Side-chain substitutions in a minibinder against an iron-sulfur cluster assembly protein

The target is an iron-sulfur cluster assembly protein, with the sequence: MFTRLLRPGLQNSARLTTKRLYHPKVIDHYTNPRNVGSLDKKLPNVGTGLVGAPACGDVMKLQIQVDDSGVIENVKFKTFGCGSAIASSSYMTELVRGKTLEDAARIKNTEIAKELSLPPVKLHCSMLAEDAIKAAIKDYQTKRKSTVLH

The starting minibinder has the sequence: QEFKSAKEFMDFLKKQLPSEADFIDEIPLSFLAAQKEEGEFNLPDDENNEILIIKFKKEDGKWKVESAKIKKPQ

Here is the predicted structure of the unmutated complex.
């Protein structure tokens, strides 16, 4: 009951300010984010990337589950940040699902920013998404080396 | 509601959002302490298909919630 937990302490004011200043795809990903959730980071086939920057305050956790063929079969994210950070994370999860680790590692922030038509002041959100997938892949590869050496 | 530190603010959020507590615990407090003036936190929740939106402001070293709302997908 997520909404019920908000009653006493967080209900200050309901000022609605949403505007259609962004590309419809950004609005779609912001308002209907895909693949929100978590995976068990203790699993050897799960890689976790937790990234953020102190100056912007955005935090992104991206988790990938990799099959025996090296293909990303499941992806989940959590974000603590602005709407553009949510949209970038959501889009990134769709980009990487079904890709090999090699292909996912090649995804650049410019591809995300172009597809979402991010304004210049929000380009850091696409960079954060690129950082997140790279960190998740690195975590998985580190765990895979440890598992194989058993 | 006013909070004297980033830790108090995050502890408050964990009480309000128990399903997000593990994620909130992973966020470095230094990220929040470096935010000086104001900001916005969006926490999407796939279980309820909702987004919690919290606007905050820092005044005199204290964290103050300016608004909180829940947005459903359109």
């Amino acid at each position: 009951m997520f909404t019920r937990l908000l009653r006493p302490g967080l209900q200050n004011s309901a000022r609605l300010t949403t505007k259609r200043l962004y590309h419809p795809k950004v609005i779609d990903h912001y308002t209907n984010p895909r693949n929100v959730g978590s995976l068990d980071k203790k699993l050897p086939n799960v890689g976790t990337g937790l990234v953020g920057a102190p100056a912007c305050g955005d935090v992104m956790k991206l988790q990938i589950q990799v099959d025996d063929s090296g293909v990303i079969e499941n992806v989940k994210f959590k974000t603590f940040g602005c709407g553009s950070a949510i949209a970038s994370s959501s889009y990134m999860t769709e980009l990487v699902r079904g890709k090999t680790l090699e292909d996912a590692a090649r995804i650049k922030n410019t591809e995300i920013a172009k597809e979402l038509s991010l304004p210049p002041v929000k380009l850091h959100c696409s960079m954060l998404a690129e950082d997140a997938i790279k960190a998740a892949i690195k975590d998985y590869q580190t765990k895979r080396k440890s598992t194989v050496l058993h | 509601q006013e909070f004297k530190s980033a830790k108090e603010f995050m502890d408050f959020l964990k009480k309000q959002l128990p399903s997000e507590a593990d994620f909130i615990d992973e966020i470095p407090l230094s990220f929040l302490a470096a935010q000086k003036e104001e900001g916005e936190f969006n926490l999407p929740d796939d279980e309820n298909n909702e987004i919690l939106i919290i606007k905050f402001k820092k005044e005199d070293g204290k964290w103050k919630v300016e608004s909180a709302k829940i947005k459903k997908p359109q």

All structures and binding effects described here come from computation, and none has been measured.

The first step, F56Y, adds a hydroxyl to binder Phe56, a third-strand residue with no steady target contact. As long as F56Y is included, the binder is predicted to track the starting design closely. Tyr56 also stays clear of the target, which probably explains the indifference. The starting sequence remains the working design.

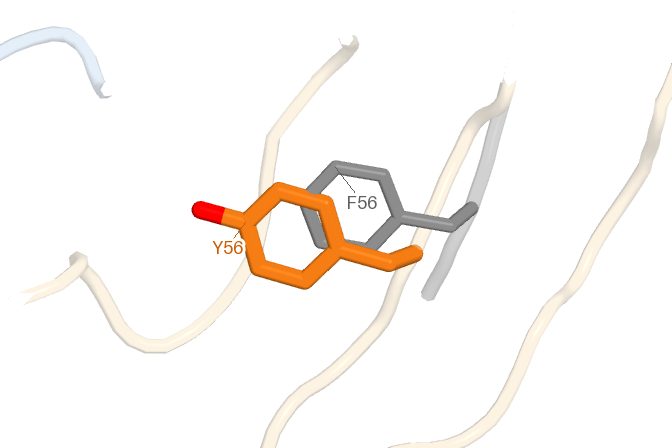
F56Y is shown with the old side chain in gray and the new in orange; target residues, blue in these close-ups, are too distant to appear here. The close-ups each come from a single predicted structure, whose polar contacts are dashed; the text goes by what most predictions agree on, which may be fewer bonds.

E26Y replaces Glu26, in the binder's second helix, which forms salt bridges with target Lys41 and Lys61. Predicted affinity for the variant goes down. The model cannot place this binder reliably, so its contacts are unknown. A neutral, bulky tyrosine presumably cannot replace a carboxylate beside these lysines, and Glu26 stays.

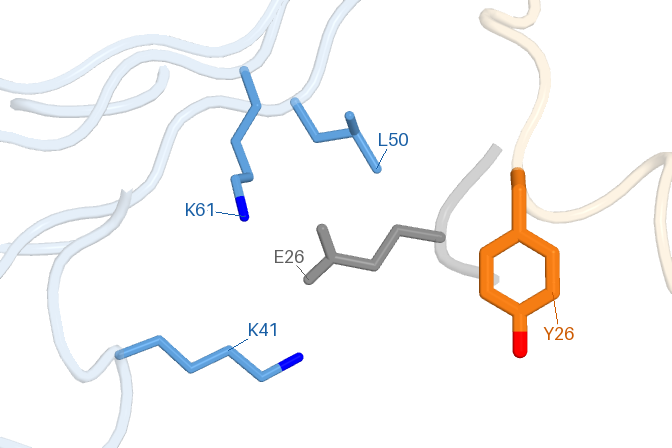
E26Y is laid onto the earlier pose, beside target Lys41, Leu50 and Lys61.

I51V shortens Ile51, in the binder's third strand, which rests against target Thr31 and Pro33. This binder is computed to bind about as strongly as the working design. Val51 has no steady target contact, suggesting that the isoleucine's contacts contribute little. The substitution is not adopted.

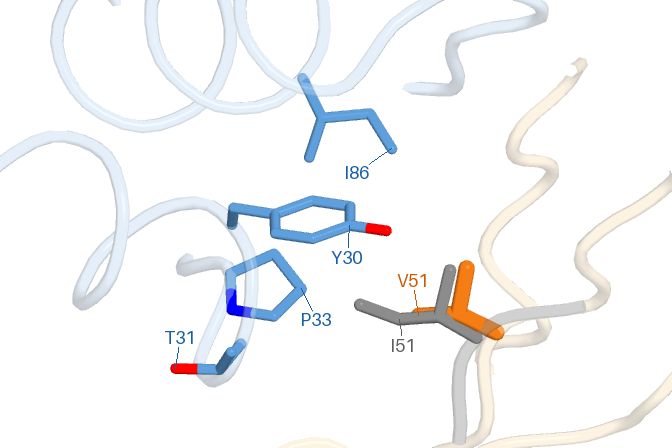
I51V is shown near target Tyr30, Thr31, Pro33 and Ile86.

I51L keeps the size of that same isoleucine by target Thr31 and Pro33 but moves its branch point. Once I51L is introduced, the modelled interaction persists essentially unaltered. Leucine, like valine, makes no lasting contact, so the position appears tolerant of aliphatic shape. Ile51 is retained.

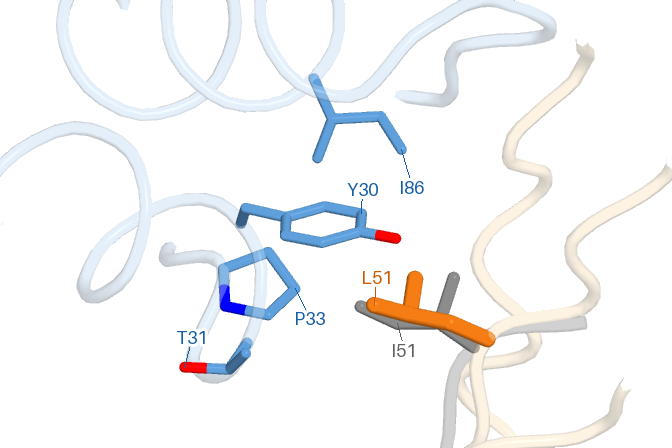
I51L is shown with target Tyr30, Thr31, Pro33 and Ile86.

I27V trims binder Ile27, a loop residue lying against target Val59 and Phe80. Relative to the working design, it is predicted to be roughly neutral for binding. Val27 keeps Val59 but no longer reaches Phe80, a loss perhaps cushioned by the other binder side chains around that ring. The working design is unchanged.

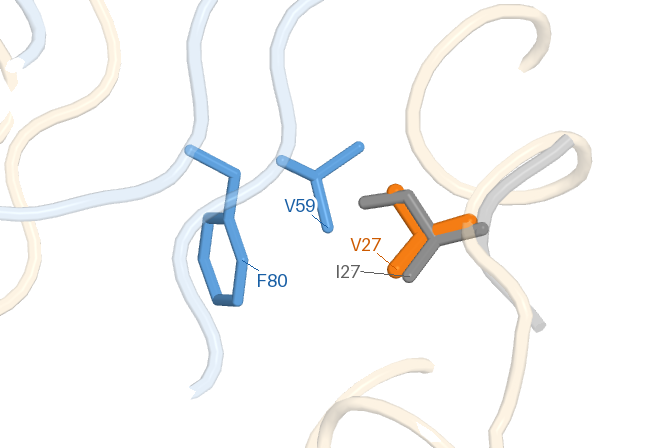
I27V is shown beside target Val59 and Phe80.

L13V puts a shorter, beta-branched side chain in place of Leu13, which touches target Phe80 from the binder's first helix. With L13V, the modelled complex seems much more tightly bound. Val13 still touches Phe80 and gains no partner, so the contacts do not explain the large effect. A smaller residue may let the binder settle more comfortably around the ring. L13V enters the working design.

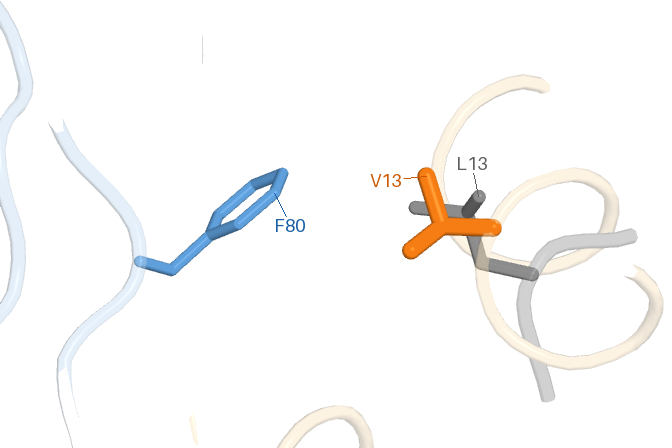
L13V is shown against target Phe80.

P73L changes Pro73, in the binder's C-terminal tail, which now contacts target Thr31. As long as P73L is included, the binder is expected to outbind the working design. Leu73 lies against target Pro33 instead. Binder Gln74 gains a backbone-to-backbone hydrogen bond with target Thr31, and binder Phe41 gains contact with target Gly57. Removing the proline ring may free the tail to fit the surface, while leucine supplies a longer nonpolar side chain. P73L is carried forward.

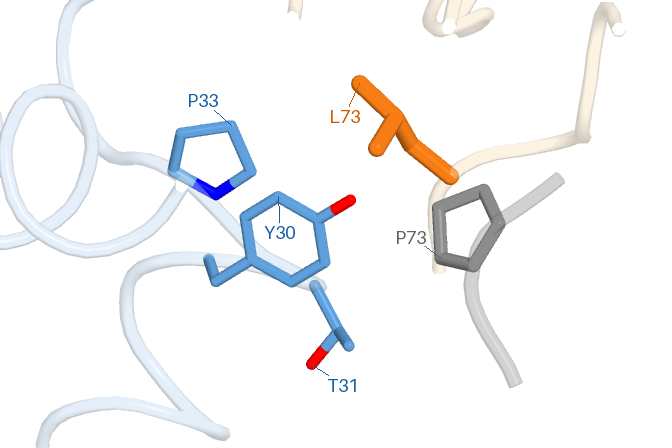
P73L is shown near target Tyr30, Thr31 and Pro33.

D46Q neutralizes binder Asp46, a loop residue that touches target Val36 and forms a salt bridge with target Lys78. Predicted affinity stays about the same. Gln46 keeps the Val36 contact and loses the salt bridge. That pairing seems dispensable, possibly because binder Glu20 also offers Lys78 a negative charge. Asp46 remains.

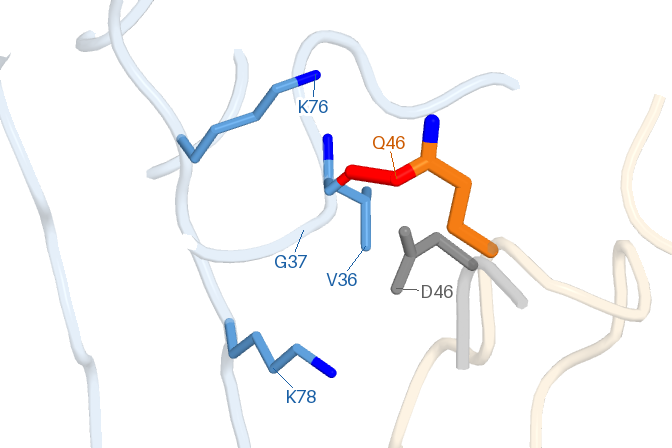
D46Q is shown with target Val36, Gly37, Lys76 and Lys78.

The next step is S30L+N42W. Ser30, in the binder's third helix, has no steady target contact. Asn42, in its second strand, hydrogen bonds to target Tyr30 and the backbone of Gly81, and lies against Tyr30 and Ile86. This binder is computed to bind far more weakly than the working design, and no dependable bound arrangement emerges. Tryptophan may be too large for the site at position 42, but its effect cannot be separated from that of Leu30. Neither is kept.

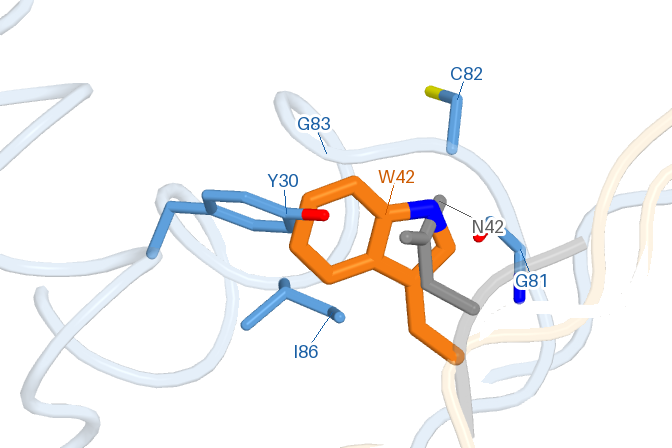
N42W is laid onto the earlier pose, among target Tyr30, Gly81, Cys82, Gly83 and Ile86.

E26M exchanges binder Glu26, the salt-bridge partner of target Lys41 and Lys61, for a flexible, uncharged residue. Once E26M is introduced, the predicted interaction weakens sharply, and the binder's placement becomes uncertain. Since both a slender methionine and a bulky tyrosine fare poorly, loss of the negative charge is the likeliest common cause. Glu26 is retained.

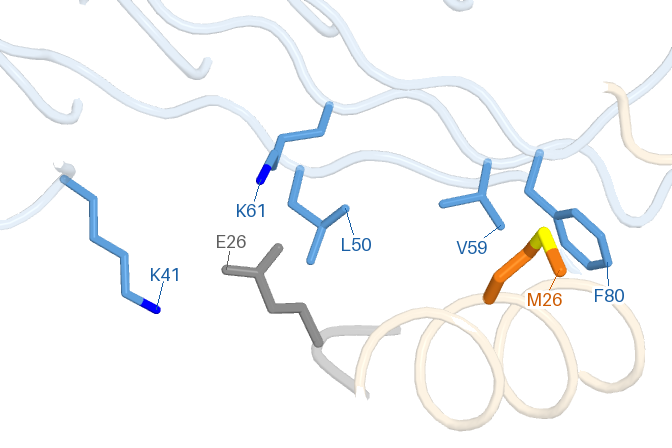
E26M is laid onto the earlier pose, near target Lys41, Leu50, Val59, Lys61 and Phe80.

F23H alters Phe23, in the binder's second helix, whose ring lies against target Lys61, Lys78, Thr79 and Phe80. The substitution is predicted to be highly detrimental relative to the working design. The model finds no convincing position for the variant. Histidine is smaller and more polar, and probably a poor match for a surface formed by Phe80 and the hydrocarbon stems of the lysines. Phe23 stays.

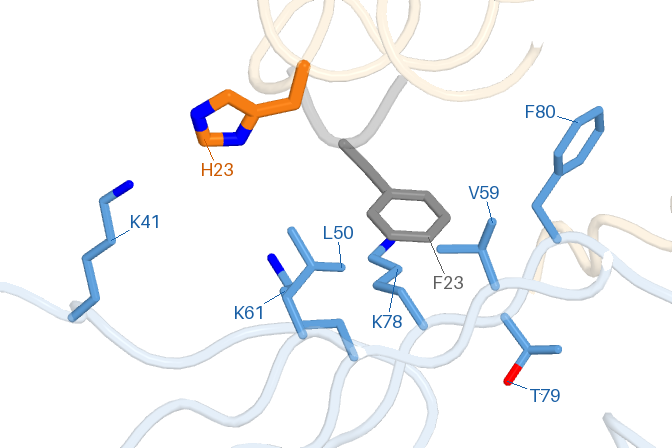
F23H is laid onto the earlier pose, with target Lys61, Lys78, Thr79 and Phe80 among the residues drawn.

F31Q replaces Phe31, in the binder's third helix, which covers target Leu50, Val51, Gly52 and Val59. With F31Q, the modelled complex seems more loosely bound. Gln31 keeps Gly52 and Val59 and hydrogen bonds to the backbone of target Ala53, but gives up Leu50 and Val51. The backbone bond from binder Gln74 to target Thr31 also disappears. The new polar contact apparently does not repay the lost nonpolar coverage, and Phe31 is kept.

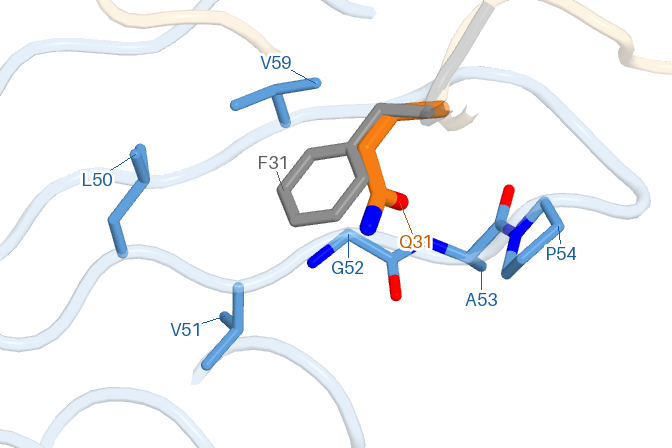
F31Q is shown against target Leu50, Val51, Gly52, Ala53, Pro54 and Val59.

E40K reverses the charge of Glu40, in the binder's second strand, which only grazes target Tyr30, Gly81 and Cys82. As long as E40K is included, the binder is expected to underperform the working design by a wide margin. The binder shifts on the target, leaving Lys40 just brushing target Pro54. Binder Ile51 loses contact with target Tyr30, and the Gln74 backbone bond is lost. Such faint contacts at position 40 do not explain the result, though a positive charge may be unwelcome on a binder that faces several lysines. Glu40 remains.

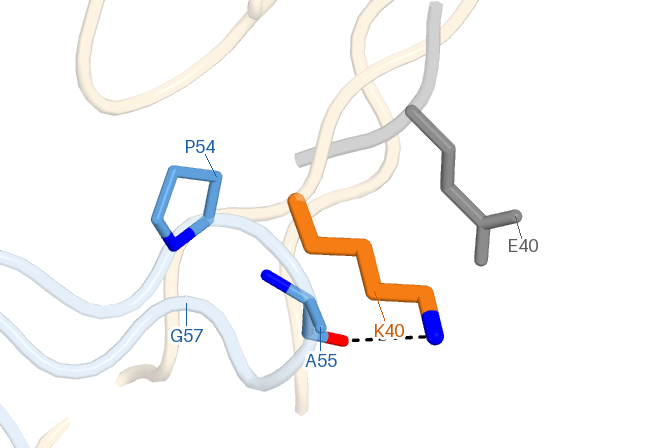
E40K is shown with the old binder laid onto the new pose, near target Pro54, Ala55 and Gly57.

K36R keeps the positive charge of binder Lys36, a loop residue touching target Cys56. Predicted affinity is about unchanged. Arg36 preserves that contact and adds a hydrogen bond to the Cys56 backbone, which may do little more than replace a bond to water. The substitution is not taken up.

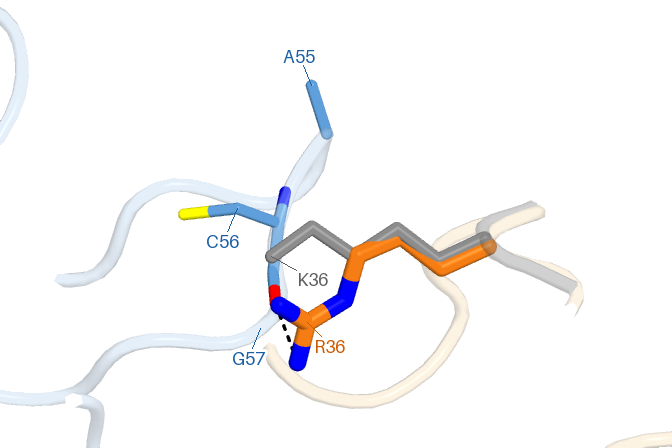
K36R is shown beside target Ala55, Cys56 and Gly57.

N42H+E50R changes two binder strands together. Asn42 hydrogen bonds to target Tyr30 and Gly81 and touches Ile86, while Glu50, in the third strand, has no steady target contact. This binder is computed to bind more strongly than the working design. His42 keeps the Tyr30 hydrogen bond, the backbone pairing with Gly81 and the Ile86 contact, and now also lies against Gly81 and Cys82, although the asparagine's other bond to Gly81 is gone. Arg50 makes no steady contact. Binder Ile24 gains target Phe80, while the Gln74 backbone bond is lost. A compact ring that can hydrogen bond plausibly suits this site, but neither substitution is tested alone, so the credit belongs to the pair. Both join the working design.

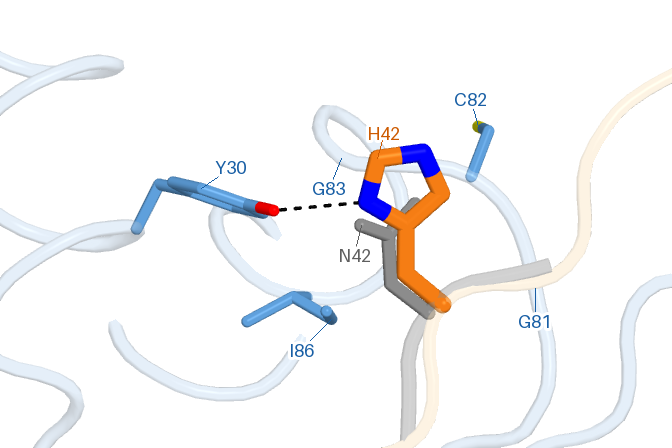
N42H is shown among target Tyr30, Gly81, Cys82, Gly83 and Ile86.

E20Y+F23M changes binder Glu20, a loop residue that touches and forms a salt bridge with target Lys78, along with Phe23, which contacts target Lys61, Lys78, Thr79 and Phe80. Once the pair is introduced, the predicted interaction weakens. Tyr20 still touches Lys78 and hydrogen bonds to the Thr79 backbone, but the salt bridge is gone. Met23 keeps the phenylalanine's partners and also reaches target Leu50, Val59 and Met60. Binder Ser19, Ile27 and Phe31 gain contacts too, but Val13 and Ile24 lose target Phe80, and Phe31 loses target Val51. The wider reach may not make up for looser packing around Phe80. Neither substitution is kept.

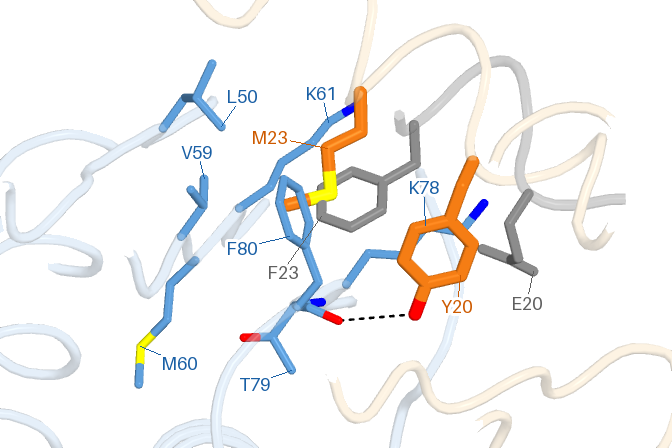
E20Y+F23M is shown with target Leu50, Val59, Met60, Lys61, Lys78, Thr79 and Phe80.

F23M is next made alone, replacing the ring that meets target Lys61, Lys78, Thr79 and Phe80 while leaving binder Glu20 in place. It is predicted to be strongly detrimental relative to the working design, and the bound geometry is left unresolved. Nonpolar character alone seems insufficient here without a broad, rigid ring. The milder loss in the preceding step suggests that Tyr20 partly compensates for Met23. Phe23 stays.

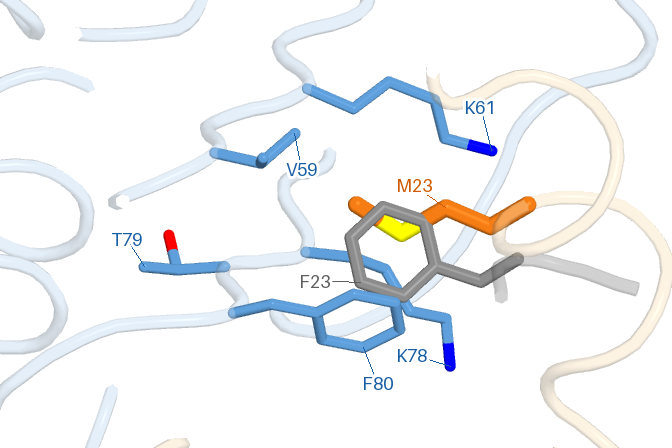
F23M is shown near target Val59, Lys61, Lys78, Thr79 and Phe80.

F23S reduces the same binder residue, set against target Lys61, Lys78, Thr79 and Phe80, to a small polar side chain. With F23S, the modelled complex seems far more loosely bound. No trustworthy placement is found, and serine presumably leaves the patch largely uncovered. Together with histidine and methionine, it points to a need for both aromatic shape and nonpolar surface. Phe23 is again retained.

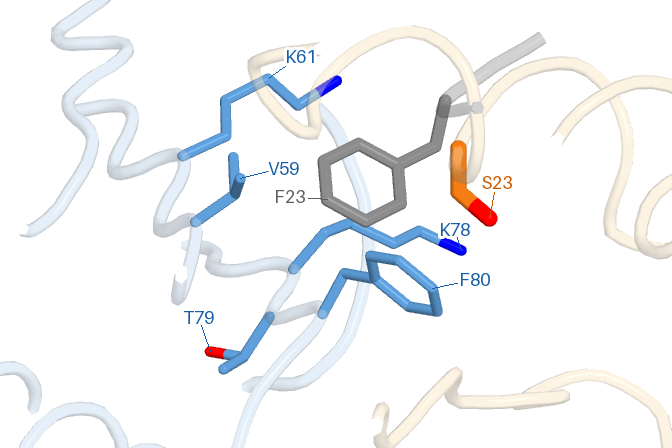
F23S is laid onto the earlier pose, beside target Val59, Lys61, Lys78, Thr79 and Phe80.

H42Q replaces binder His42, which hydrogen bonds to target Tyr30, pairs its backbone with Gly81, and lies against Tyr30, Gly81, Cys82 and Ile86. As long as H42Q is included, the binder is predicted to fall far short of the working design. Gln42 keeps both hydrogen bonds and still touches Tyr30 and Ile86, but no longer fits closely against Gly81 and Cys82. Binder Ile24, Ile51 and Leu73 lose target Phe80, Tyr30 and Pro33, respectively. Hydrogen bonding alone thus appears insufficient, and the longer, more flexible glutamine may seat the binder less well than histidine or the original asparagine. His42 is kept.

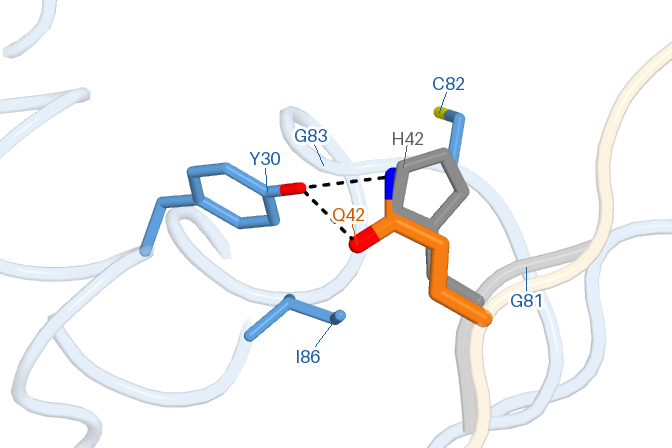
H42Q is shown among target Tyr30, Gly81, Cys82, Gly83 and Ile86.

The best design overall carries L13V+N42H+E50R+P73L. It has a confidently modelled interface and is predicted to bind far better than the starting design.

Its sequence is: QEFKSAKEFMDFVKKQLPSEADFIDEIPLSFLAAQKEEGEFHLPDDENNRILIIKFKKEDGKWKVESAKIKKLQ

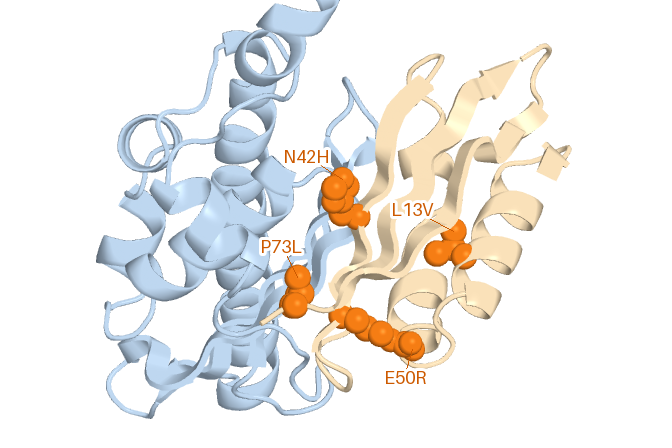
The whole final complex is shown with the target in pale blue, the binder in pale orange and the side chains that differ from the start as orange spheres.

Against this target, the predictions favor a nonpolar cluster around target Phe80, supplied by binder Met10, Val13, Phe23, Ile24, Ile27, Phe41 and Leu43. Fit seems to matter more than bulk, since valine is preferred to leucine at position 13, whereas position 23 calls for phenylalanine over histidine, methionine or serine. They also favor an aromatic ring at binder position 31 over target Leu50, Val51, Gly52 and Val59, and an acid at binder position 26 facing target Lys41 and Lys61.

At binder position 42, the predictions favor a compact side chain that hydrogen bonds to target Tyr30 while the backbone pairs with Gly81, with histidine, introduced alongside Arg50, doing best. Leucine is preferred to proline at binder position 73, near target Thr31 and Pro33. The conservative changes tried at binder positions 27, 36, 46, 51 and 56 make little predicted difference. The predictions argue against removing the ring at 23 or 31, neutralizing Glu26, placing lysine at 40 or glutamine at 42, and combining Trp42 with Leu30.